# A nanobody against a LuxR-type regulator

The target is a LuxR C-terminal-related transcriptional regulator from Atopobiaceae, and the chain used here may be just one domain of it. Its binding site is mostly helical and rich in acidic side chains, with a few loop residues alongside.

Target sequence: MTLPGASRRAWGGEDGAAFGGGLPRPSGSSREEALDTYIEKLGLTAREAEVCGLLLSTDLGVQEIADEIFISRRVAQRHIAAIYEKAEVTTRLGLYRDFVAWFDEGAN

Starting nanobody: EVQLQASGGGLVQAGGSLRLSCAASRSSGRIIYTGWYRQAPGKQRELVASIIRNGATDYPDSVKGRFAISRDNAENTVYLQMNSLKPEDTAVYYCNTLDSRGKRFWGQGTQVTVSS

A model of the two together, with the target as the first chain:
């Protein structure tokens, strides 16, 4: 199965009866692939993806993330705010829950 | 443990070019982010290029248009093409990866020296 052209239709698409629906969601995606596709879904920049990966996979606070990637706390907060805006969430727990929902959809 | 091997450094005249490479000797996770950083003596380490799996890149203004990062997914290798080098680019260059499990790995540095 390939998705060239980036056209995504959930399994609830209107592709007709021959197959019984749209393309499968990325079912069977590992957690590894889920993070990668989540980053793509949100349209993150490379820096935002770096920060997002740390937010979702570590317990580092904002200052620790800033130190880890050699930027100021203020710049780190700007990246985090941009991530939250793109994910339509307001908290780190919200981001995590949104990712878990994405992962569960891929596993289903 | 994943080990990153950074290579391609050396001495070059101003205006010259170098190509750095960063290869994982073993990978236990899907790499989602790779960055090249540099550190000159007495200065803080700074990003000079980064790339994610979908091809998106970031560069600071100081190198934009002169440096280009690229990735060969089949080889798990990331390259940094550095053109129009200036003495101010003299530093130890480090590569860094973040995998899909949130693990970060740093390569050993490779010295780049740009003489006038």

Residues are numbered sequentially along each chain, not by an antibody convention. All structures and binding changes here come from computation rather than measurement. Each round mutates the working design, the best so far, and is judged against it.

At the start, the nanobody's CDR1 and CDR2 loops meet the target from Glu32 to Glu50. CDR3 lies over target Glu50, Gly53, Leu54 and Glu68, while framework residues reach target Arg47 and Phe70.

## The loops facing target Ala46 and Glu32

Round 1, Ile51→Leu, scores far below the starting design. Ile51, in CDR2, only grazes target Ala46, and the variant cannot be placed reliably. Lost contact hardly explains this; the β-branched isoleucine may instead support the loop's shape.

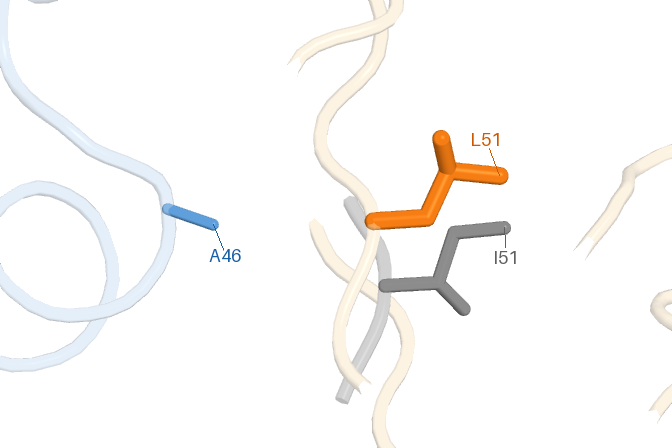
Ile51→Leu near target Ala46, with the old side chain gray, the new one orange and target residues blue. Each close-up shows one of several predicted models, with close polar atoms joined by dashes; the description keeps to bonds found in a majority of the models.

In round 2, Arg53→Ser + Ser100→Tyr is predicted to impair binding severely. Arg53 of CDR2 forms a salt bridge with target Asp36, and Ser100 of CDR3 rests against target Glu32. No dependable pose emerges. Either the lost charge or the added ring could be responsible.

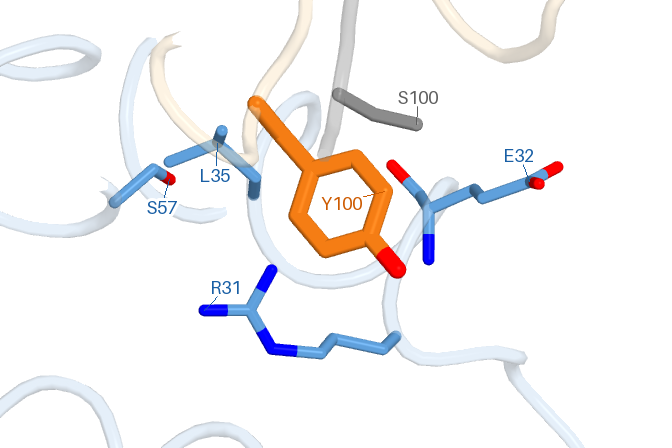
Ser100→Tyr laid onto the earlier pose, with target Arg31, Glu32, Leu35 and Ser57.

Round 3, Ser28→Gln, leaves the score essentially unchanged. Neither side chain at this CDR1 position keeps a steady hold on the target, so the longer amide seems to have nothing to engage. Serine stays.

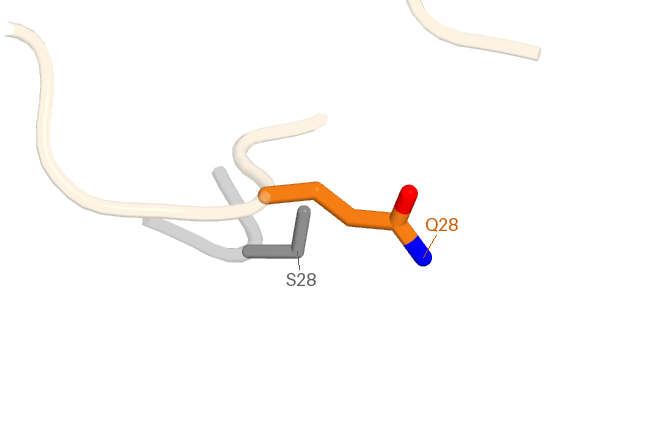
Ser28→Gln, with no target residue close enough to draw.

In round 4, Ile32→Glu + Ser100→Phe is strongly disfavored by the calculation. Ile32 of CDR1 lies against target Leu35 and Ile39, and the variant's placement is uncertain. Glutamate would bring negative charge to a hydrophobic patch flanked by acids, while phenylalanine might crowd target Glu32. Both aromatic replacements of Ser100 come paired with other mutations, so their own cost is unknown.

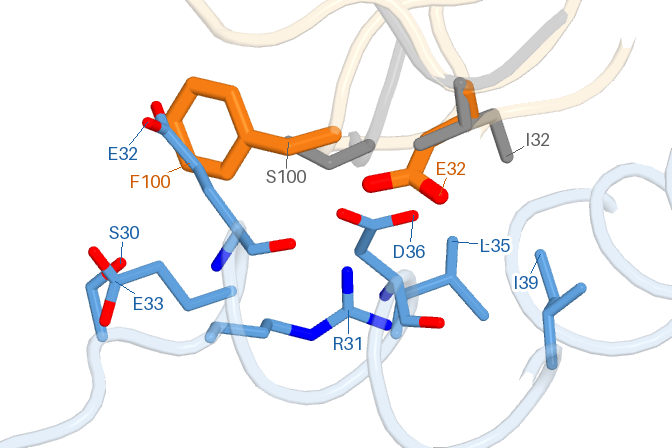
Ile32→Glu + Ser100→Phe laid onto the earlier pose, with target Glu32, Leu35, Asp36 and Ile39.

With Ser50→Tyr in round 5, predicted binding is much weaker. This CDR2 serine just brushes target Ala46, and the tyrosine variant finds no convincing pose. The space is plausibly too tight for a ring. The starting nanobody remains the working design.

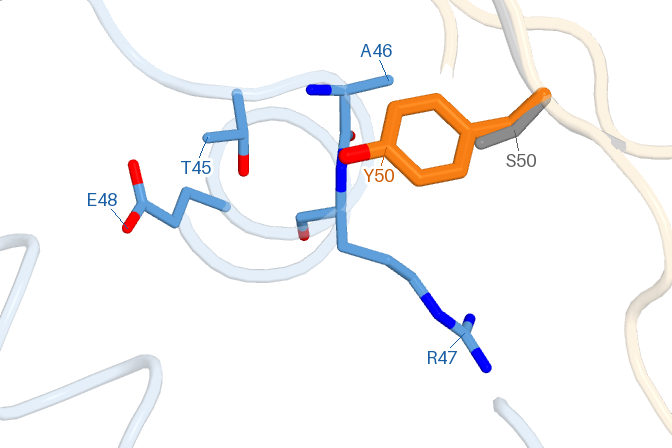
Ser50→Tyr laid onto the earlier pose, with target Thr45, Ala46, Arg47 and Glu48.

## The center around target Glu50

Round 6, Leu98→Met, scores above the working design and is carried forward. Both CDR3 side chains cover target Glu50, Gly53 and Leu54, while binder Tyr33 loses its packing on target Ala46. The contacts show no obvious gain, but flexible, unbranched methionine may fit better over the shallow surface that a glycine leaves on a helix.

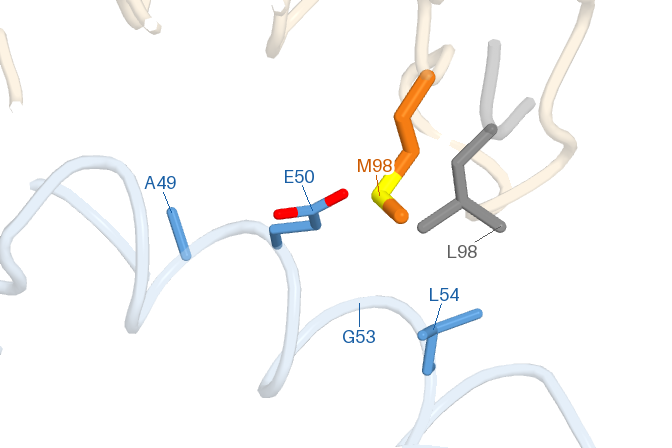
Leu98→Met with target Ala49, Glu50, Gly53 and Leu54.

Tyr33→Trp, in round 7, is predicted to improve binding and joins Met98 in the working design. The CDR1 tyrosine hydrogen-bonds to target Glu50 and leans on it. Tryptophan keeps that packing but hydrogen-bonds to the backbone of target Ala46, as binder Asp58 gives up its own bond there. Framework Gln44 also gains contact with target Phe70. The indole probably suits the spot because it combines a broad face with an NH able to reach a backbone carbonyl.

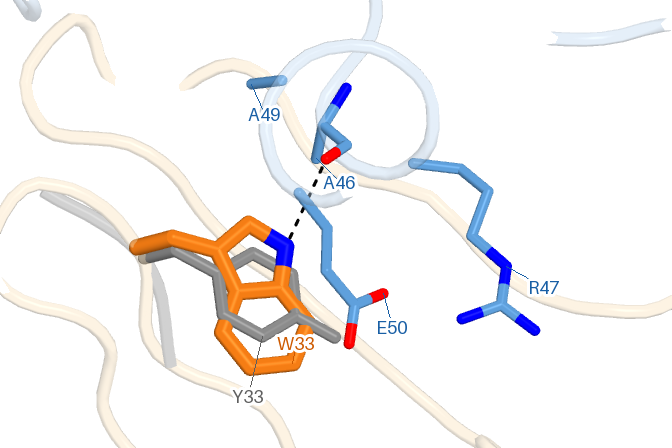
Tyr33→Trp with target Ala46, Arg47, Ala49 and Glu50.

## The rim of the interface

Round 8, Ser28→Asn, scores level with the working design and is not kept. Old and new side chains make only glancing contact with target Glu32. Together with the earlier glutamine, this suggests a position that tolerates polar residues without gaining from them.

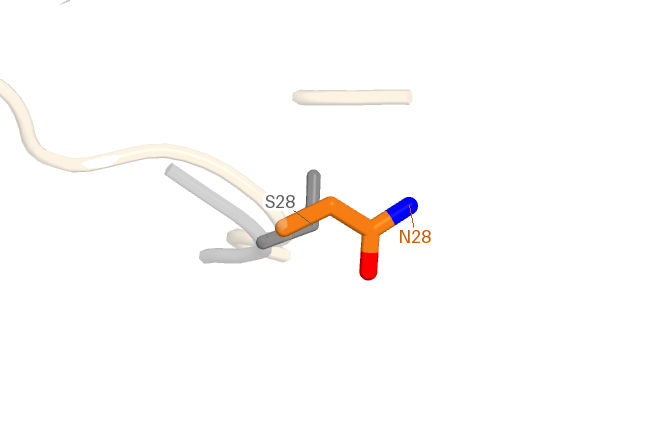
Ser28→Asn, with no target residue near enough to be shown.

In round 9, Gly29→Thr makes no appreciable difference to predicted binding. Neither residue contacts the target consistently. CDR1 apparently accommodates a branched side chain here, but glycine remains in the working design.

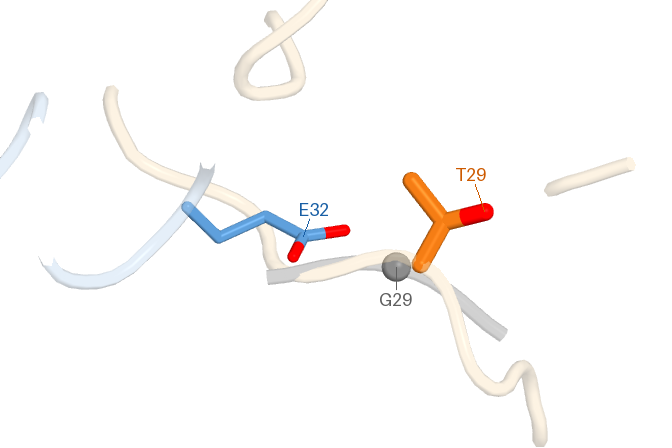
Gly29→Thr near target Glu32.

Round 10, Asn54→Gln + Met98→Thr, is far inferior by the score. Asn54 of CDR2 touches target Glu40, Met98 covers target Glu50, Gly53 and Leu54, and the variant has no trustworthy pose. Short, polar threonine may fail to fill a space that leucine and methionine both occupy, although the longer amide at position 54 could also contribute.

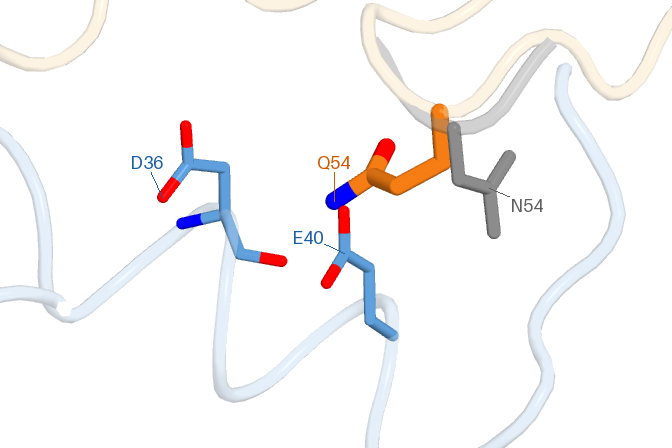
Asn54→Gln laid onto the earlier pose, with target Asp36 and Glu40.

With Arg30→Ile + Ser50→Gly in round 11, predicted binding is weaker. Arg30 of CDR1 forms salt bridges with target Glu33 and Asp36; isoleucine can only rest against target Glu32 and Glu33. Gly50 still skims target Ala46 but no longer Arg47. The pose shifts, and binder Ile32 loses contact with target Asp36. Losing a positive charge beside these acids is a likely cost, though the glycine's share cannot be separated.

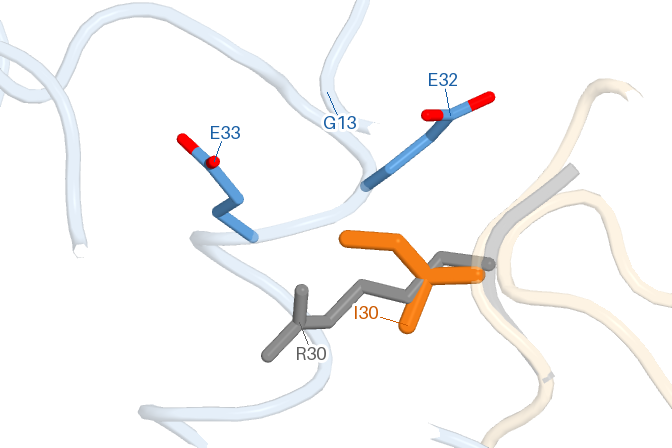
Arg30→Ile with target Gly13, Glu32 and Glu33, the old binder laid onto the new pose.

Gly102→Arg, in round 12, scores far below the working design. The CDR3 glycine lightly touches target Gly53, Leu54, Ser57 and Thr58. Arginine packs against target Leu35, Leu56 and Ser57 and adds a backbone hydrogen bond to Ser57, so the contacts do not explain the drop. The loop may need glycine's flexibility, or the charge may sit poorly among leucines.

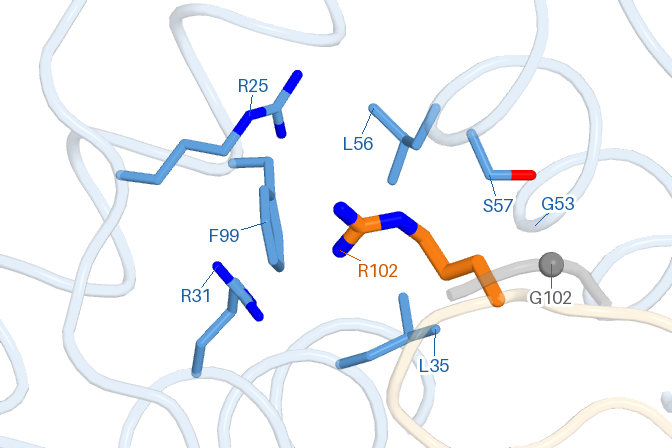
Gly102→Arg with target Arg31, Leu35, Gly53, Leu56 and Ser57.

## Target Glu68 and the Ala46–Arg47 patch

In round 13, Arg104→Thr is heavily disfavored by the calculation. This CDR3 arginine packs against target Glu50 and Glu68 and forms salt bridges with both. Threonine retains only a hydrogen bond to Glu68, and binder Gln44 loses contact with target Phe70. A long, positive side chain appears necessary to span these carboxylates.

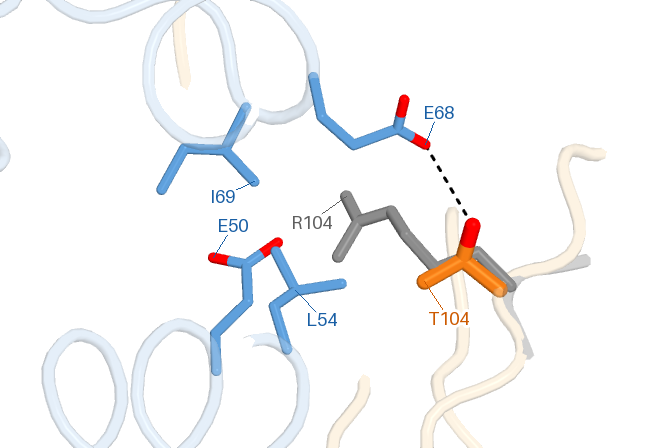
Arg104→Thr with target Glu50, Leu54, Glu68 and Ile69.

Round 14, Asp58→Leu, is predicted to impair binding greatly. Asp58 of CDR2 sits against target Ala46 and hydrogen-bonds to the backbone of target Arg47; the leucine variant cannot be positioned with confidence. A carboxylate is well suited to exposed backbone NH groups near the start of a helix, and leucine would probably leave such a donor unsatisfied.

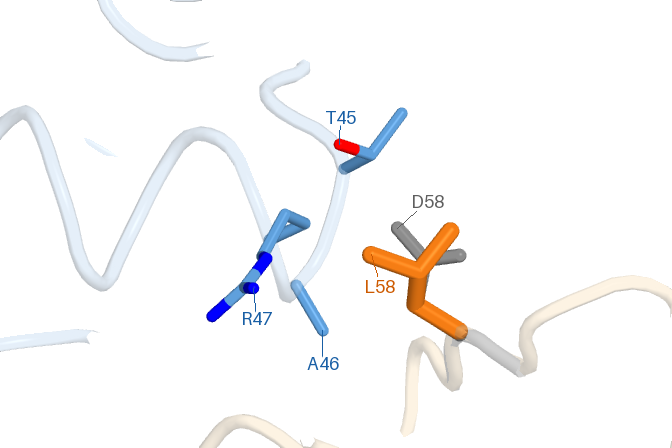
Asp58→Leu laid onto the earlier pose, with target Thr45, Ala46 and Arg47.

Ser50→Asn + Thr57→Leu, in round 15, is much inferior by the score. In CDR2, Asn50 presses on target Ala46, where serine only grazes Ala46 and Arg47. Position 57 stays in faint contact with Ala46. These contacts offer no clear cause. Crowding at position 50 would fit the tyrosine result, but Leu57 may matter too, and even glycine at 50 appears only in a lower-scoring pair.

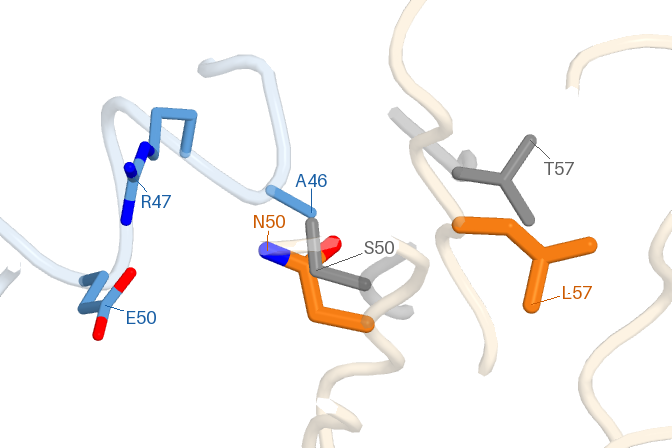
Ser50→Asn + Thr57→Leu with target Ala46, Arg47 and Glu50.

In round 16, Gly29→Ile + Ile52→Thr is favored by the calculation, and both mutations are kept. Position 29 still makes no lasting target contact, and Thr52 of CDR2 rests on target Ala46 as isoleucine does. Binder Arg30 loses its salt bridge to target Glu33, and binder Arg53 lets go of target Asp36. The contacts therefore do not account for the gain. Altered loop shape is possible, but neither mutation can be credited alone.

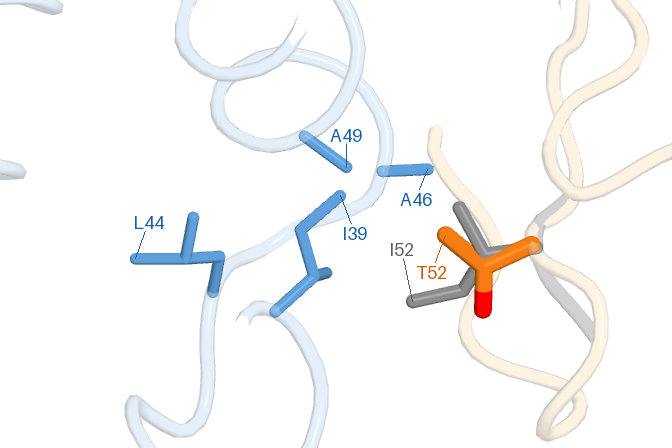
Ile52→Thr with target Ile39, Leu44, Ala46 and Ala49.

## The assembled interface

The best design carries Gly29→Ile + Tyr33→Trp + Ile52→Thr + Leu98→Met. It scores far above the starting nanobody, and its interface is predicted with confidence.

Final nanobody: EVQLQASGGGLVQAGGSLRLSCAASRSSIRIIWTGWYRQAPGKQRELVASITRNGATDYPDSVKGRFAISRDNAENTVYLQMNSLKPEDTAVYYCNTMDSRGKRFWGQGTQVTVSS

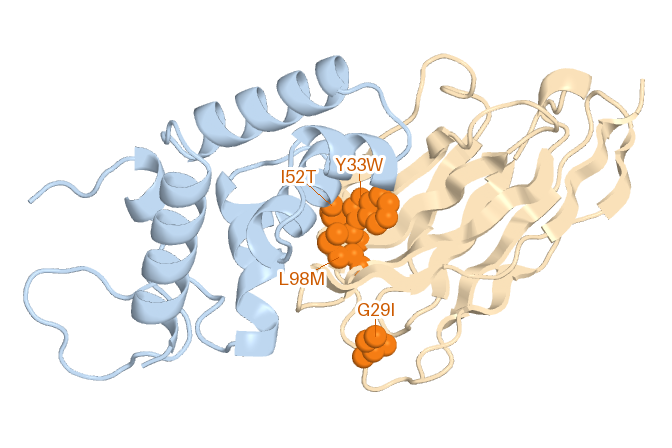
The final complex, with the target pale blue, the binder pale orange and side chains that differ from the start as orange spheres.

The predictions favor a binder that combines close packing around target Glu50 with well-placed charges. Position 98 does best with flexible, hydrophobic methionine over target Gly53 and Leu54, and position 33 with tryptophan, which lies on Glu50 and bonds to the Ala46 backbone. Arg104 supplies positive charge to target Glu50 and Glu68, while Asp58 accepts a hydrogen bond from the target Arg47 backbone. Arg30 beside target Asp36 and hydrophobic Ile32 on target Leu35 also look worth keeping, though they are changed only in pairs.

The framework completes the modelled interface. Tyr37 hydrogen-bonds to target Arg47 and Glu50 and joins binder Gln44, Arg45 and Trp106 around target Phe70, although none of these positions is varied.

The calculation argues against removing the charge at binder position 58 or 104, placing a ring at 50 or arginine at 102, and even exchanging Ile51 for leucine. Aromatics at 100 are suspect but never tested alone. Positions 28 and 29 tolerate the substitutions tried. Added contact is not itself a sign of stronger predicted binding; what seems to count is each side chain's fit in size, shape and charge.